Replacing residues in an antibody that faces Trp62 of a cyanobacterial NAD(P)H-quinone oxidoreductase subunit

The most distinctive residue of this site is a tryptophan, the only one in the target, lying on a strand with charged and greasy neighbours. The target is NAD(P)H-quinone oxidoreductase subunit O from unclassified Synechococcus, and the binder is an antibody Fv made of a VH and a VL domain. All structures and binding outcomes described here were computed; none was measured in a laboratory.

Target sequence: MADAIKKGSLIRVNREAYMGSLEARASASEPPAYLLEGPGEVLALKGEFAQLRFRQPVPDIWLRSDQLEAYPGS

Starting binder, VH then VL: VH: EVQLQQSGPELVRPGASMKISCKASGYDFALVQINWVKQSHGKNLEWIGLILLEFEDTSYNQKFKGKATLTVDKSSSTAYMELLSLTSEDSAVYYCARINPFIPGEHPFDYWGQGTTLTVSS VL: QAVVTQESALTTSPGETVTLTCRSSTGAVAEGLYTNWVQEKPDHLFTGLIGGTSYRAPGVPARFSGSLIGDKAALTITGAQTEDEAIYFCALWLDRQWVFGGGTKLTVL

Folding the sequences together gives this model.
């Protein structure tokens, strides 16, 4: 069930969608585990991008909204 | 090639305000994050804050809230930092530096401006 | 409140391996905690070396590597060269801000 992603949503990154993205192709690294595990909180939506905050002590990041899925049990 | 060109040195009086510019050029991707850093006494570095050029999204070091204001002119790919109510403690070299926030897990300060020397004297 | 601590100075020789460390006052530098390593050469010439934990910025020589060692972030220079003599700053992402250490002056003799 793909509900609309909005500010405050808890998400994780969909591996297949991310691995097919321009960001993944530009990356020298495997995606960090916290990206795929979640949860990430959506802080803002601007254009096709969402600003994400993860529980790990990492800087906020911006990813395309179509790479995101609802965090299980959220 | 990515370049960050800062405005030149400034000499200002206490109590004044001033704005430092940081022009970004030579990148294929418009979405970059400009960070501002203060270097005091030629050595100590303090992070001031960041702005994402495309969306004008900002985050500040709590110490610099009320002192610094970060803005952007998207049409010229130029970030600005305005420093308010200047005192001699604001005398320093200020840098802009880039992070790409769209590639998870990598986030280096990959390009730095040449620095802008600010001298506050009465 | 958070303080980031680095060695004030280290001396090495060309060809030697040297490791610089970066410690947070608020706890261990844990896996997933982002670091940055930056080199300052004379006349305020700043170059970004490492982002995240171990990502080497484009154009940075392979002798520079980032890692976590124990409870600290680390920058290792494998086979130091005379041009590596510089001041090295780390920054840790703590409490939603970058916090810089005091810098390590590396001398290569």
């Amino acid at each position: 069930m793909a509900d609309a992603i909005k500010k405050g949503s808890l998400i994780r990154v969909n591996r297949e969608a991310y691995m097919g993205s321009l960001e993944a192709r530009a990356s020298a690294s495997e995606p960090p585990a916290y990206l795929l595990e979640g949860p990430g909180e959506v802080l803002a939506l601007k254009g096709e991008f969402a600003q994400l905050r993860f529980r790990q002590p990492v800087p906020d990041i911006w990813l395309r909204s179509d790479q995101l899925e609802a965090y299980p049990g959220s | 090639e990515v370049q960050l060109q800062q405005s030149g040195p400034e000499l200002v009086r206490p109590g004044a305000s001033m704005k430092i510019s940081c022009k970004a050029s030579g990148y294929d991707f418009a979405l970059v994050q400009i960070n501002w850093v203060k270097q005091s006494h030629g050595k100590n570095l303090e992070w001031i804050g960041l702005i994402l050029l495309e969306f004008e999204d900002t985050s500040y070091n709590q110490k610099f809230k009320g002192k610094a204001t970060l803005t952007v002119d998207k049409s010229s790919s130029t970030a600005y930092m305005e420093l308010l109510s200047l005192t001699s403690e604001d005398s320093a070299v200020y840098y802009c530096a880039r992070i790409n926030p769209f590639i998870p897990g990598e986030h280096p300060f990959d390009y730095w401006g040449q620095g802008t020397t600010l001298t506050v004297s009465s | 409140q958070a303080v980031v601590t680095q060695e004030s100075a280290l001396t090495t020789s060309p060809g030697e391996t040297v490791t610089l460390t970066c410690r947070s006052s608020t706890g261990a530098v844990a896996e997933g905690l982002y670091t940055n390593w930056v080199q300052e050469k004379p006349d305020h010439l700043f170059t970004g070396l490492i982002g995240g934990t171990s990502y080497r910025a484009p154009g940075v020589p392979a002798r520079f590597s980032g890692s976590l060692i124990g409870d600290k972030a680390a920058l290792t220079i494998t086979g130091a060269q005379t041009e590596d003599e510089a001041i090295y700053f780390c920054a840790l992402w703590l409490d939603r801000q970058w916090v810089f250490g005091g810098g390590t002056k590396l001398t290569v003799l």

Residues are numbered sequentially along each chain. The tryptophan is target Trp62. In the starting model, the third VH loop (CDR-H3) lay across it and reached toward target Ser27 to Ser29, while the VL loops covered target Pro57 to Pro59. Each mutant below was compared with the running best, the most favorably ranked design up to that point.

1. The first mutant carried VH p.Phe102Met + p.Pro104Ser, both in CDR-H3. Phe102 had lain against target Phe49 and Trp62, and Pro104 had filled a greasy patch formed by target Tyr18, Pro32, Leu35 and Ile61. With these replacements, binding was predicted to be impaired, and the starting design remained the running best. Met102 now lay against target Glu23, and Ser104 made only slight contact with target Pro59, Asp60 and Ile61. A likely reason is lost hydrophobic contact, since serine is small and polar, but the two replacements were not separated.

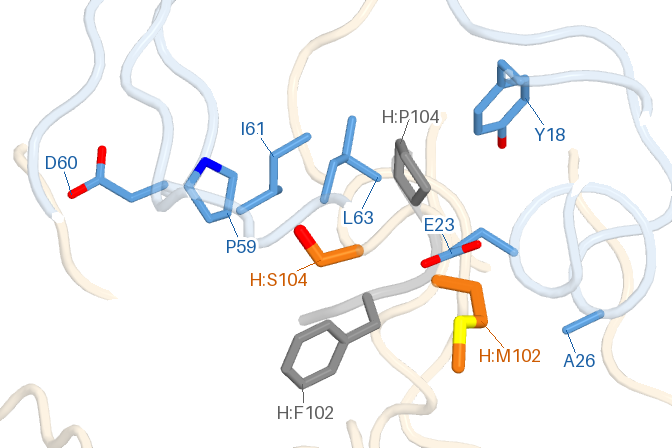
VH p.Phe102Met and p.Pro104Ser beside target Glu23, Pro59, Asp60 and Ile61, with the old side chains in gray, the new ones in orange and the target's residues in blue. In every panel, a dashed line is a polar contact in that particular model; the discussion ignores those that don't recur across predictions.

2. The next mutant combined VH p.Phe102Leu with VL p.Tyr34Met, the latter in CDR-L1. Phe102 still held target Phe49 and Trp62; VL Tyr34 hydrogen-bonded to target Tyr34 and rested on target Val58 and Pro59. These replacements within the binding region were predicted to favor binding, and the mutant became the running best. Leu102 turned to target Glu23 and Ala26. Met34 gave up the bond to target Tyr34, kept Val58 and Pro59, and gained a backbone-to-backbone hydrogen bond with target Pro57. Flexible, greasy methionine plausibly suits that surface, though the gain cannot be assigned to either replacement.

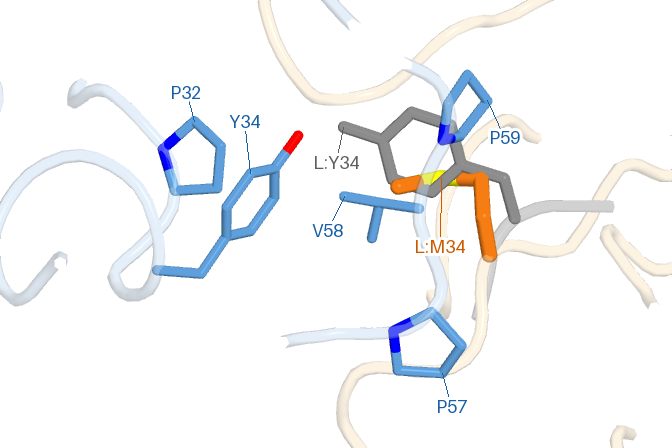
VL p.Tyr34Met beside target Tyr34, Pro57, Val58 and Pro59.

3. Three replacements followed: VH p.Leu31Arg + p.Leu102Phe and VL p.Arg96Gln. Leu31, in CDR-H1, had touched target Phe49 and Trp62, and Leu102 had touched Glu23 and Ala26. VL Arg96, in CDR-L3, formed a salt bridge with target Asp60 but sat close to the like charge of target Arg53. The mutant was predicted to outperform the running best and took its place. Arg31 formed a salt bridge with target Glu23, Phe102 returned to Phe49 and Trp62, and Gln96 hydrogen-bonded to Arg53, at the cost of the Asp60 salt bridge. Better-matched charges probably helped, but the three effects remain entangled.

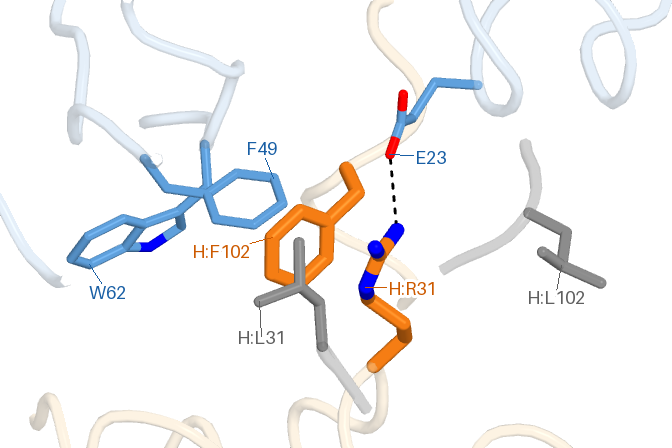
VH p.Leu31Arg and p.Leu102Phe beside target Glu23, Phe49 and Trp62, with the earlier binder laid onto the new pose.

4. Two neighbours in CDR-H3 were then changed, VH p.Gly105Thr + p.Glu106Arg. Gly105 had only grazed target Pro32 and Tyr34. Glu106 had hydrogen-bonded to target Ser27 and Ser29 and to the backbone of Ala28 and Ser29. The predicted verdict on binding was much worse, so the running best stood. Thr105 settled against Pro32, while Arg106 kept contact with Ser27 but made just one hydrogen bond, to the backbone of Ala26. The thinner hydrogen bonding offers a plausible reason, with the share due to Thr105 unknown.

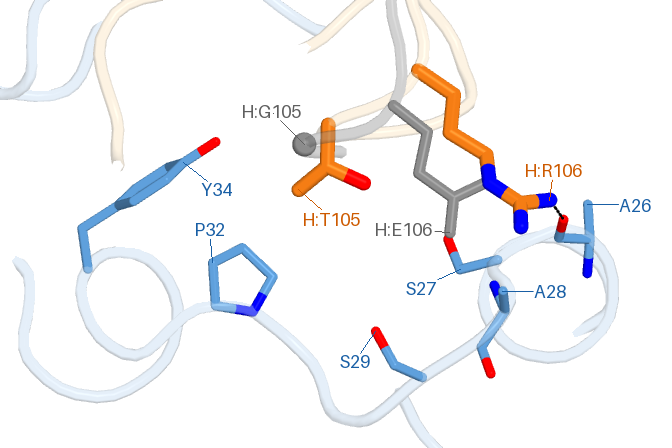
VH p.Gly105Thr and p.Glu106Arg beside target Ala26, Ser27, Ala28, Ser29 and Pro32.

5. This mutant paired VH p.Arg31Lys with VL p.Met34Tyr. Arg31 held its salt bridge with target Glu23; Met34 held target Pro57 through the backbone and lay on Val58 and Pro59. Carrying both replacements, the binder was predicted to be impaired relative to the running best, which was retained. Lys31 preserved the salt bridge, as its positive charge would allow. Tyr34 regained the hydrogen bond to target Tyr34 but lost the one with Pro57, and VH Glu106 lost its bonds to Ser29. The contacts do not show which replacement mattered more.

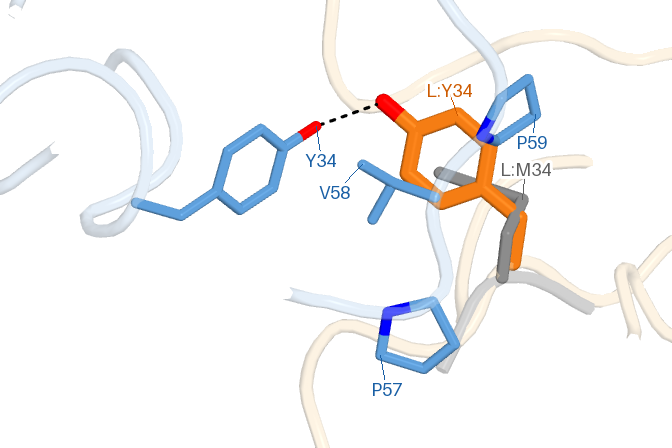
VL p.Met34Tyr beside target Tyr34, Pro57, Val58 and Pro59.

6. Next came VH p.Pro104Phe with VL p.Gly32Phe + p.Leu33Met. Pro104 occupied its patch of target Tyr18, Pro32, Leu35, Ile61 and Leu63; VL Gly32 lightly touched target Gln56, Pro57 and Val58, and VL Leu33 lay on Pro57. With these applied, contact with the target was expected to weaken greatly, and the running best was unchanged. Phe104 left the patch and brushed only Ser27, whereas Phe32 lay on Gln56 and Met33 stayed on Pro57. Phenylalanine may simply be too large for the space proline filled.

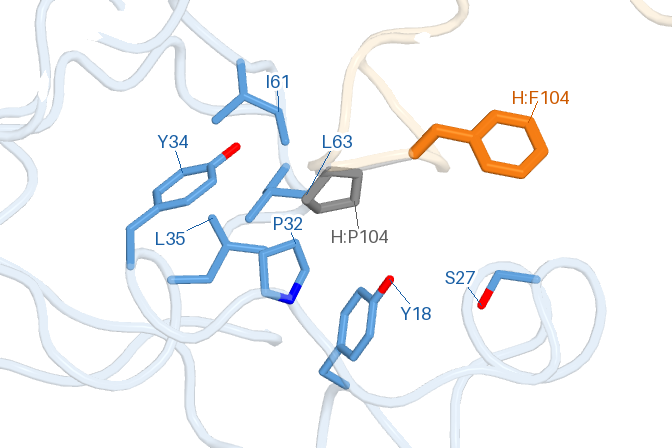
VH p.Pro104Phe beside target Tyr18, Ser27, Pro32, Leu35, Ile61 and Leu63.

7. VH p.Arg31Pro was joined by VL p.Tyr55Arg, in CDR-L2. Arg31 paired with target Glu23, and Tyr55 rested on target Ala28. The predicted consequence for binding was severe impairment, and the mutant was set aside. Pro31 touched nothing on the target, while Arg55 stayed on Ala28 and added a hydrogen bond to the backbone of Ser27. Because proline has no charge to offer Glu23, the lost salt bridge is a reasonable suspect, but Arg55 cannot be excluded.

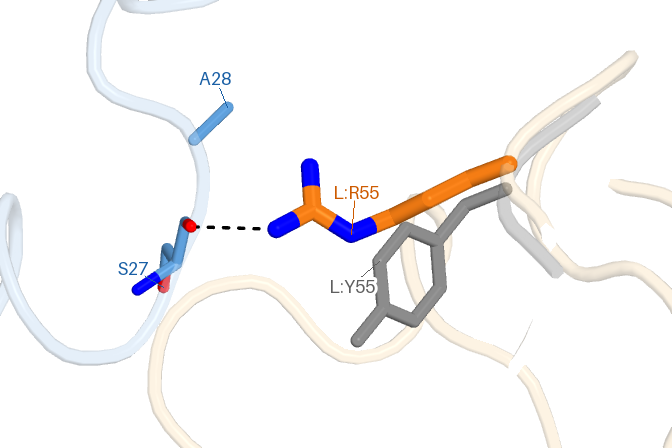
VL p.Tyr55Arg beside target Ser27 and Ala28.

8. VH p.Glu106Arg was tried again, now with VL p.Glu31Gln + p.Leu33Tyr. Glu106 supplied the hydrogen bonds to the target's Ser27 to Ser29 stretch, VL Glu31 had no lasting contact, and VL Leu33 lay on target Pro57. Together the replacements were predicted to have a neutral influence on binding, and the running best was kept. Arg106 retained Ser27 through contact and one backbone hydrogen bond, Gln31 grazed Pro57, and Tyr33 lay on Pro57 as leucine had. A gain in VL may have offset a loss at position 106, but this mutant cannot prove it.

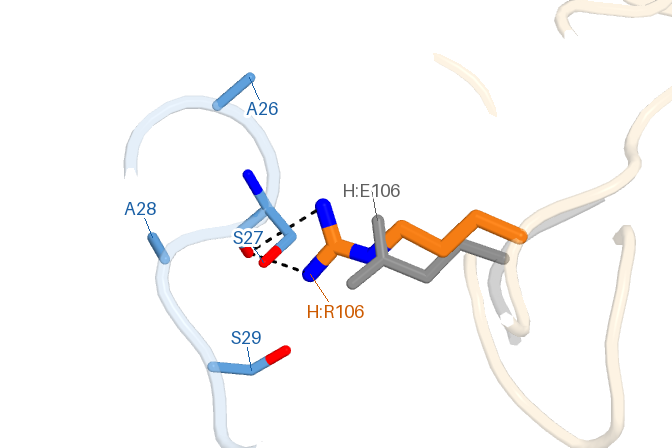
VH p.Glu106Arg beside target Ala26, Ser27, Ala28 and Ser29.

9. Here VH p.Pro101Thr accompanied VL p.Trp98Tyr. Pro101, in CDR-H3, lay on target Trp62 and shared a backbone-to-backbone hydrogen bond with it; VL Trp98 lay on target Pro59. The mutant was predicted to underperform the running best by a wide margin, so nothing was carried forward. Thr101 lost Trp62 entirely, Tyr98 touched Pro59 only lightly, and unchanged Phe102 slid from Phe49 and Trp62 to Leu22. Loss of greasy contact around Trp62 is the likeliest explanation.

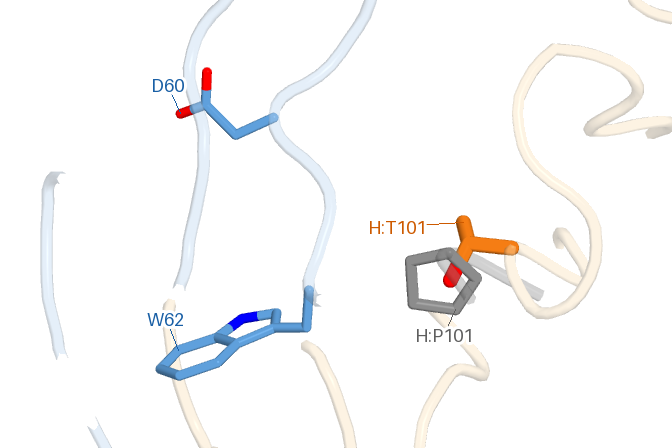
VH p.Pro101Thr beside target Asp60 and Trp62.

10. Both CDR-H3 neighbours became leucine in VH p.Gly105Leu + p.Glu106Leu. Gly105 made faint contact with target Pro32 and Tyr34, and Glu106 held target Ser27 to Ser29 by hydrogen bonds. Predicted binding was much worsened, and the running best survived. Leu105 gained contacts with Ser27, Ser29, Pro31 and Pro32, yet Leu106 had none, and the salt bridge between Arg31 and Glu23 disappeared. A leucine side chain cannot form hydrogen bonds, which may explain part of the loss.

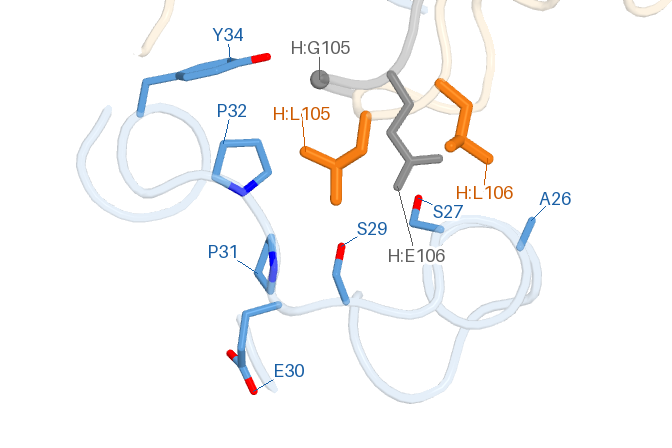
VH p.Gly105Leu and p.Glu106Leu beside target Ser27, Ser29, Pro31 and Pro32.

11. The replacements were VH p.Pro101Trp + p.His107Val. Pro101 held target Trp62 by contact and backbone hydrogen bond, and His107 lay on target Pro59. Relative to the running best, which stayed in place, the mutant was predicted to be greatly impaired in binding. Neither new side chain could be placed reliably in the model, so the contacts cannot explain the result. Tryptophan's bulk is one possible cause.

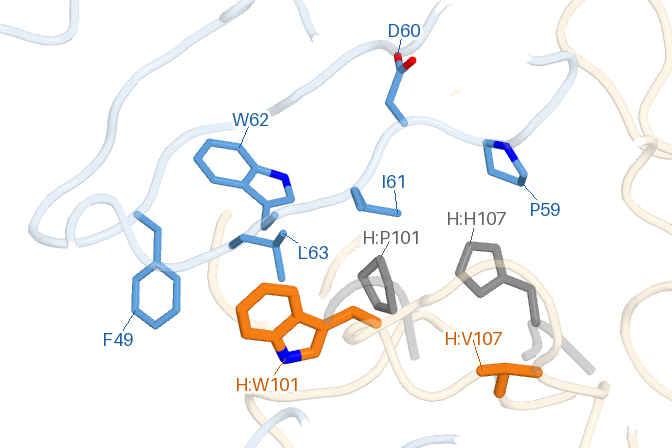
VH p.Pro101Trp and p.His107Val near target Pro59, Asp60, Ile61 and Trp62.

12. Three VH residues changed together: p.Phe55Pro + p.Pro104Thr + p.Gly105Asp. Phe55, in CDR-H2, touched target Lys46, Phe49 and Trp62; Pro104 filled its greasy patch; Gly105 skimmed Pro32 and Tyr34. Contact with the target was expected to weaken greatly, and the running best remained. Pro55 kept all three of its partners and Asp105 lay on Pro32, but Thr104 lost the patch completely. Arg31 also lost Glu23. Thr104, smaller in greasy surface and more polar, is a plausible contributor, not a proven one.

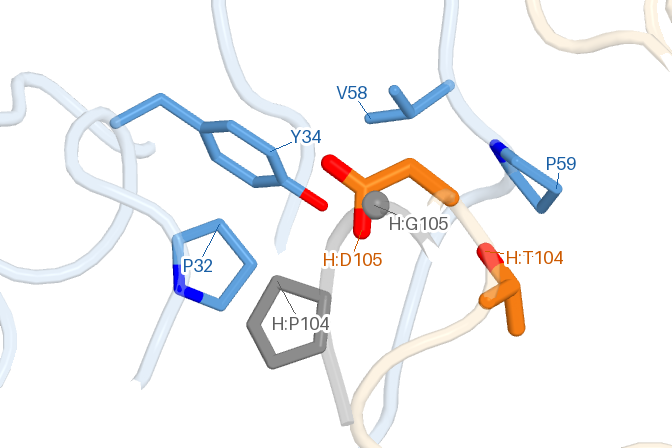
VH p.Pro104Thr and p.Gly105Asp near target Pro32, Tyr34, Val58 and Pro59, with the earlier binder laid onto the new pose.

13. VH p.Pro101Gly + p.Phe102Val were combined with VL p.Trp93Tyr. Pro101 and Phe102 covered target Trp62, with Phe102 also on Phe49; VL Trp93 lay on target Pro57, Val58 and Pro59 and hydrogen-bonded to the backbone of Val58. The predicted effect was strong impairment, and the mutant was dropped. Gly101 scarcely met Ile61 and Trp62, Val102 moved to Leu22 and Glu23, and Tyr93 kept Val58 and Pro59 without the hydrogen bond. Smaller side chains probably left Trp62 poorly covered.

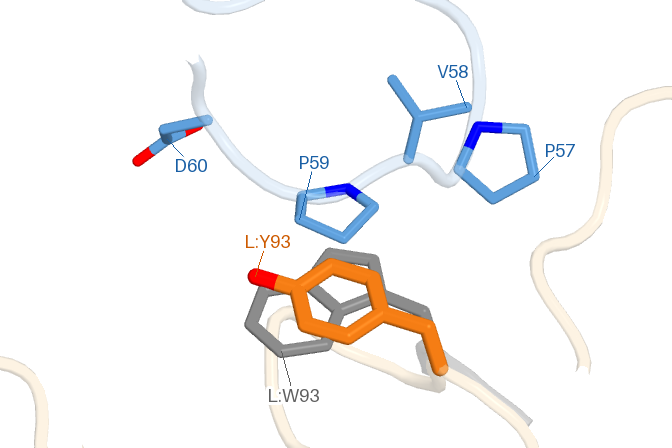
VL p.Trp93Tyr beside target Pro57, Val58 and Pro59.

14. VH p.Val32Tyr and VL p.Leu33Tyr were introduced together, in CDR-H1 and CDR-L1. Val32 had no lasting target contact, and Leu33 lay on target Pro57. The replacements were predicted to favor binding, and this mutant became the running best. Tyr32 still made no lasting contact, and Tyr33 lay on Pro57. An aromatic ring often sits well against proline, which may account for some of the gain; any contribution from Tyr32 would have to be indirect.

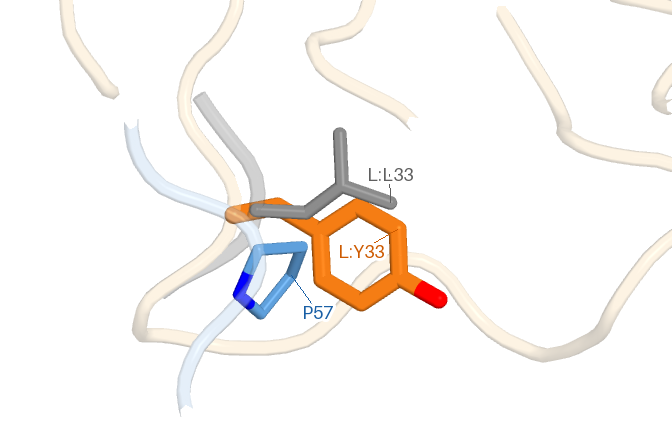
VL p.Leu33Tyr beside target Pro57.

15. This mutant carried VH p.Ile103Tyr + p.Pro104Lys and VL p.Gly32Val. Ile103 lay on target Ala26 and Ser27, Pro104 filled the patch around Tyr18 and Leu35, and VL Gly32 lightly touched Gln56, Pro57 and Val58. The mutant was predicted to underperform the running best, which therefore stood. Lys104 hydrogen-bonded to Ser27 and Ser29 but left the greasy patch, Tyr103 only grazed Ser27, and Val32 lost contact. Arg31 also lost Glu23. New polar bonds apparently did not repay the lost hydrophobic contact.

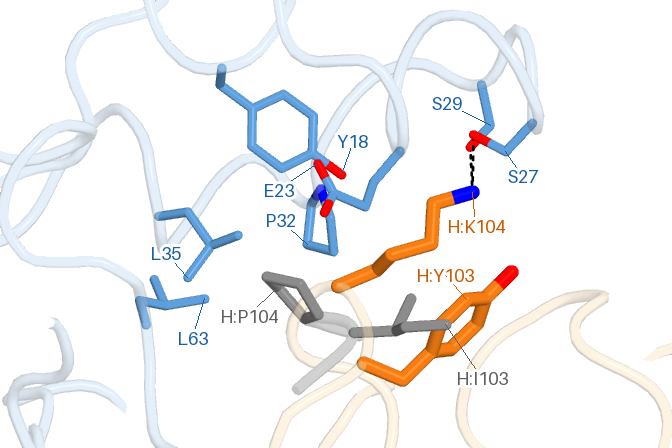
VH p.Ile103Tyr and p.Pro104Lys beside target Tyr18, Ser27, Ser29, Pro32, Leu35 and Leu63.

The overall best was thus the mutant from paragraph 14, predicted to bind far better than the starting design. It differs from the start by VH p.Leu31Arg + p.Val32Tyr and VL p.Leu33Tyr + p.Tyr34Met + p.Arg96Gln.

Overall best binder, VH then VL: VH: EVQLQQSGPELVRPGASMKISCKASGYDFARYQINWVKQSHGKNLEWIGLILLEFEDTSYNQKFKGKATLTVDKSSSTAYMELLSLTSEDSAVYYCARINPFIPGEHPFDYWGQGTTLTVSS VL: QAVVTQESALTTSPGETVTLTCRSSTGAVAEGYMTNWVQEKPDHLFTGLIGGTSYRAPGVPARFSGSLIGDKAALTITGAQTEDEAIYFCALWLDQQWVFGGGTKLTVL

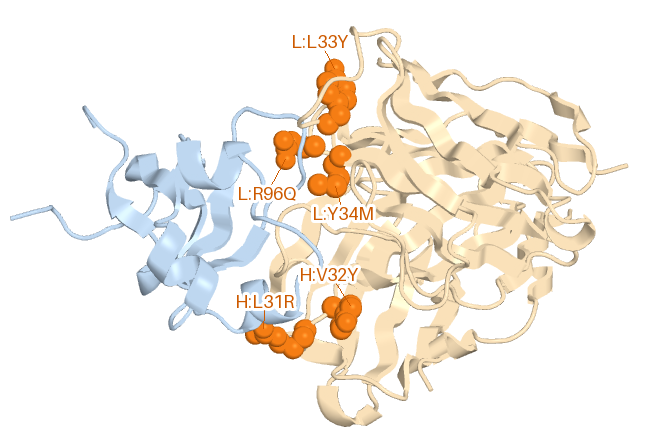
The whole final complex, with the target in pale blue, the binder in pale orange and the side chains that differ from the start as orange spheres.

What this target wants from a binder, as far as the predictions favor anything, begins at Trp62. They favor proline at VH 101 and phenylalanine at VH 102: threonine, tryptophan and glycine at 101 all appeared in much weaker mutants, and leucine at 102 was tolerated in one improved mutant before phenylalanine returned in another. Proline at VH 104 suits the patch around target Tyr18 and Leu35; serine, phenylalanine, threonine and lysine all lost most of it, each in a mutant that ranked lower.

Near target Glu23, a positive charge at VH 31 is favored, with arginine and lysine both able to pair with it. Glu106 of VH suits the serines at 27 and 29. Leucine there accompanied a large loss, but arginine gave mixed results, so that lesson is tentative. Gly105 is best left small, although every larger residue there was tested alongside another replacement.

On the VL side, the predictions favor aromatic residues over target Pro57 to Pro59, with tyrosine at 33 and tryptophan at 93 and 98, and methionine at 34. Glutamine at VL 96 avoids placing a positive charge beside target Arg53. Above all, avoid trading greasy contact around Trp62 or the Tyr18 patch for small or polar side chains. Most replacements were tested in company, so these preferences deserve testing one at a time.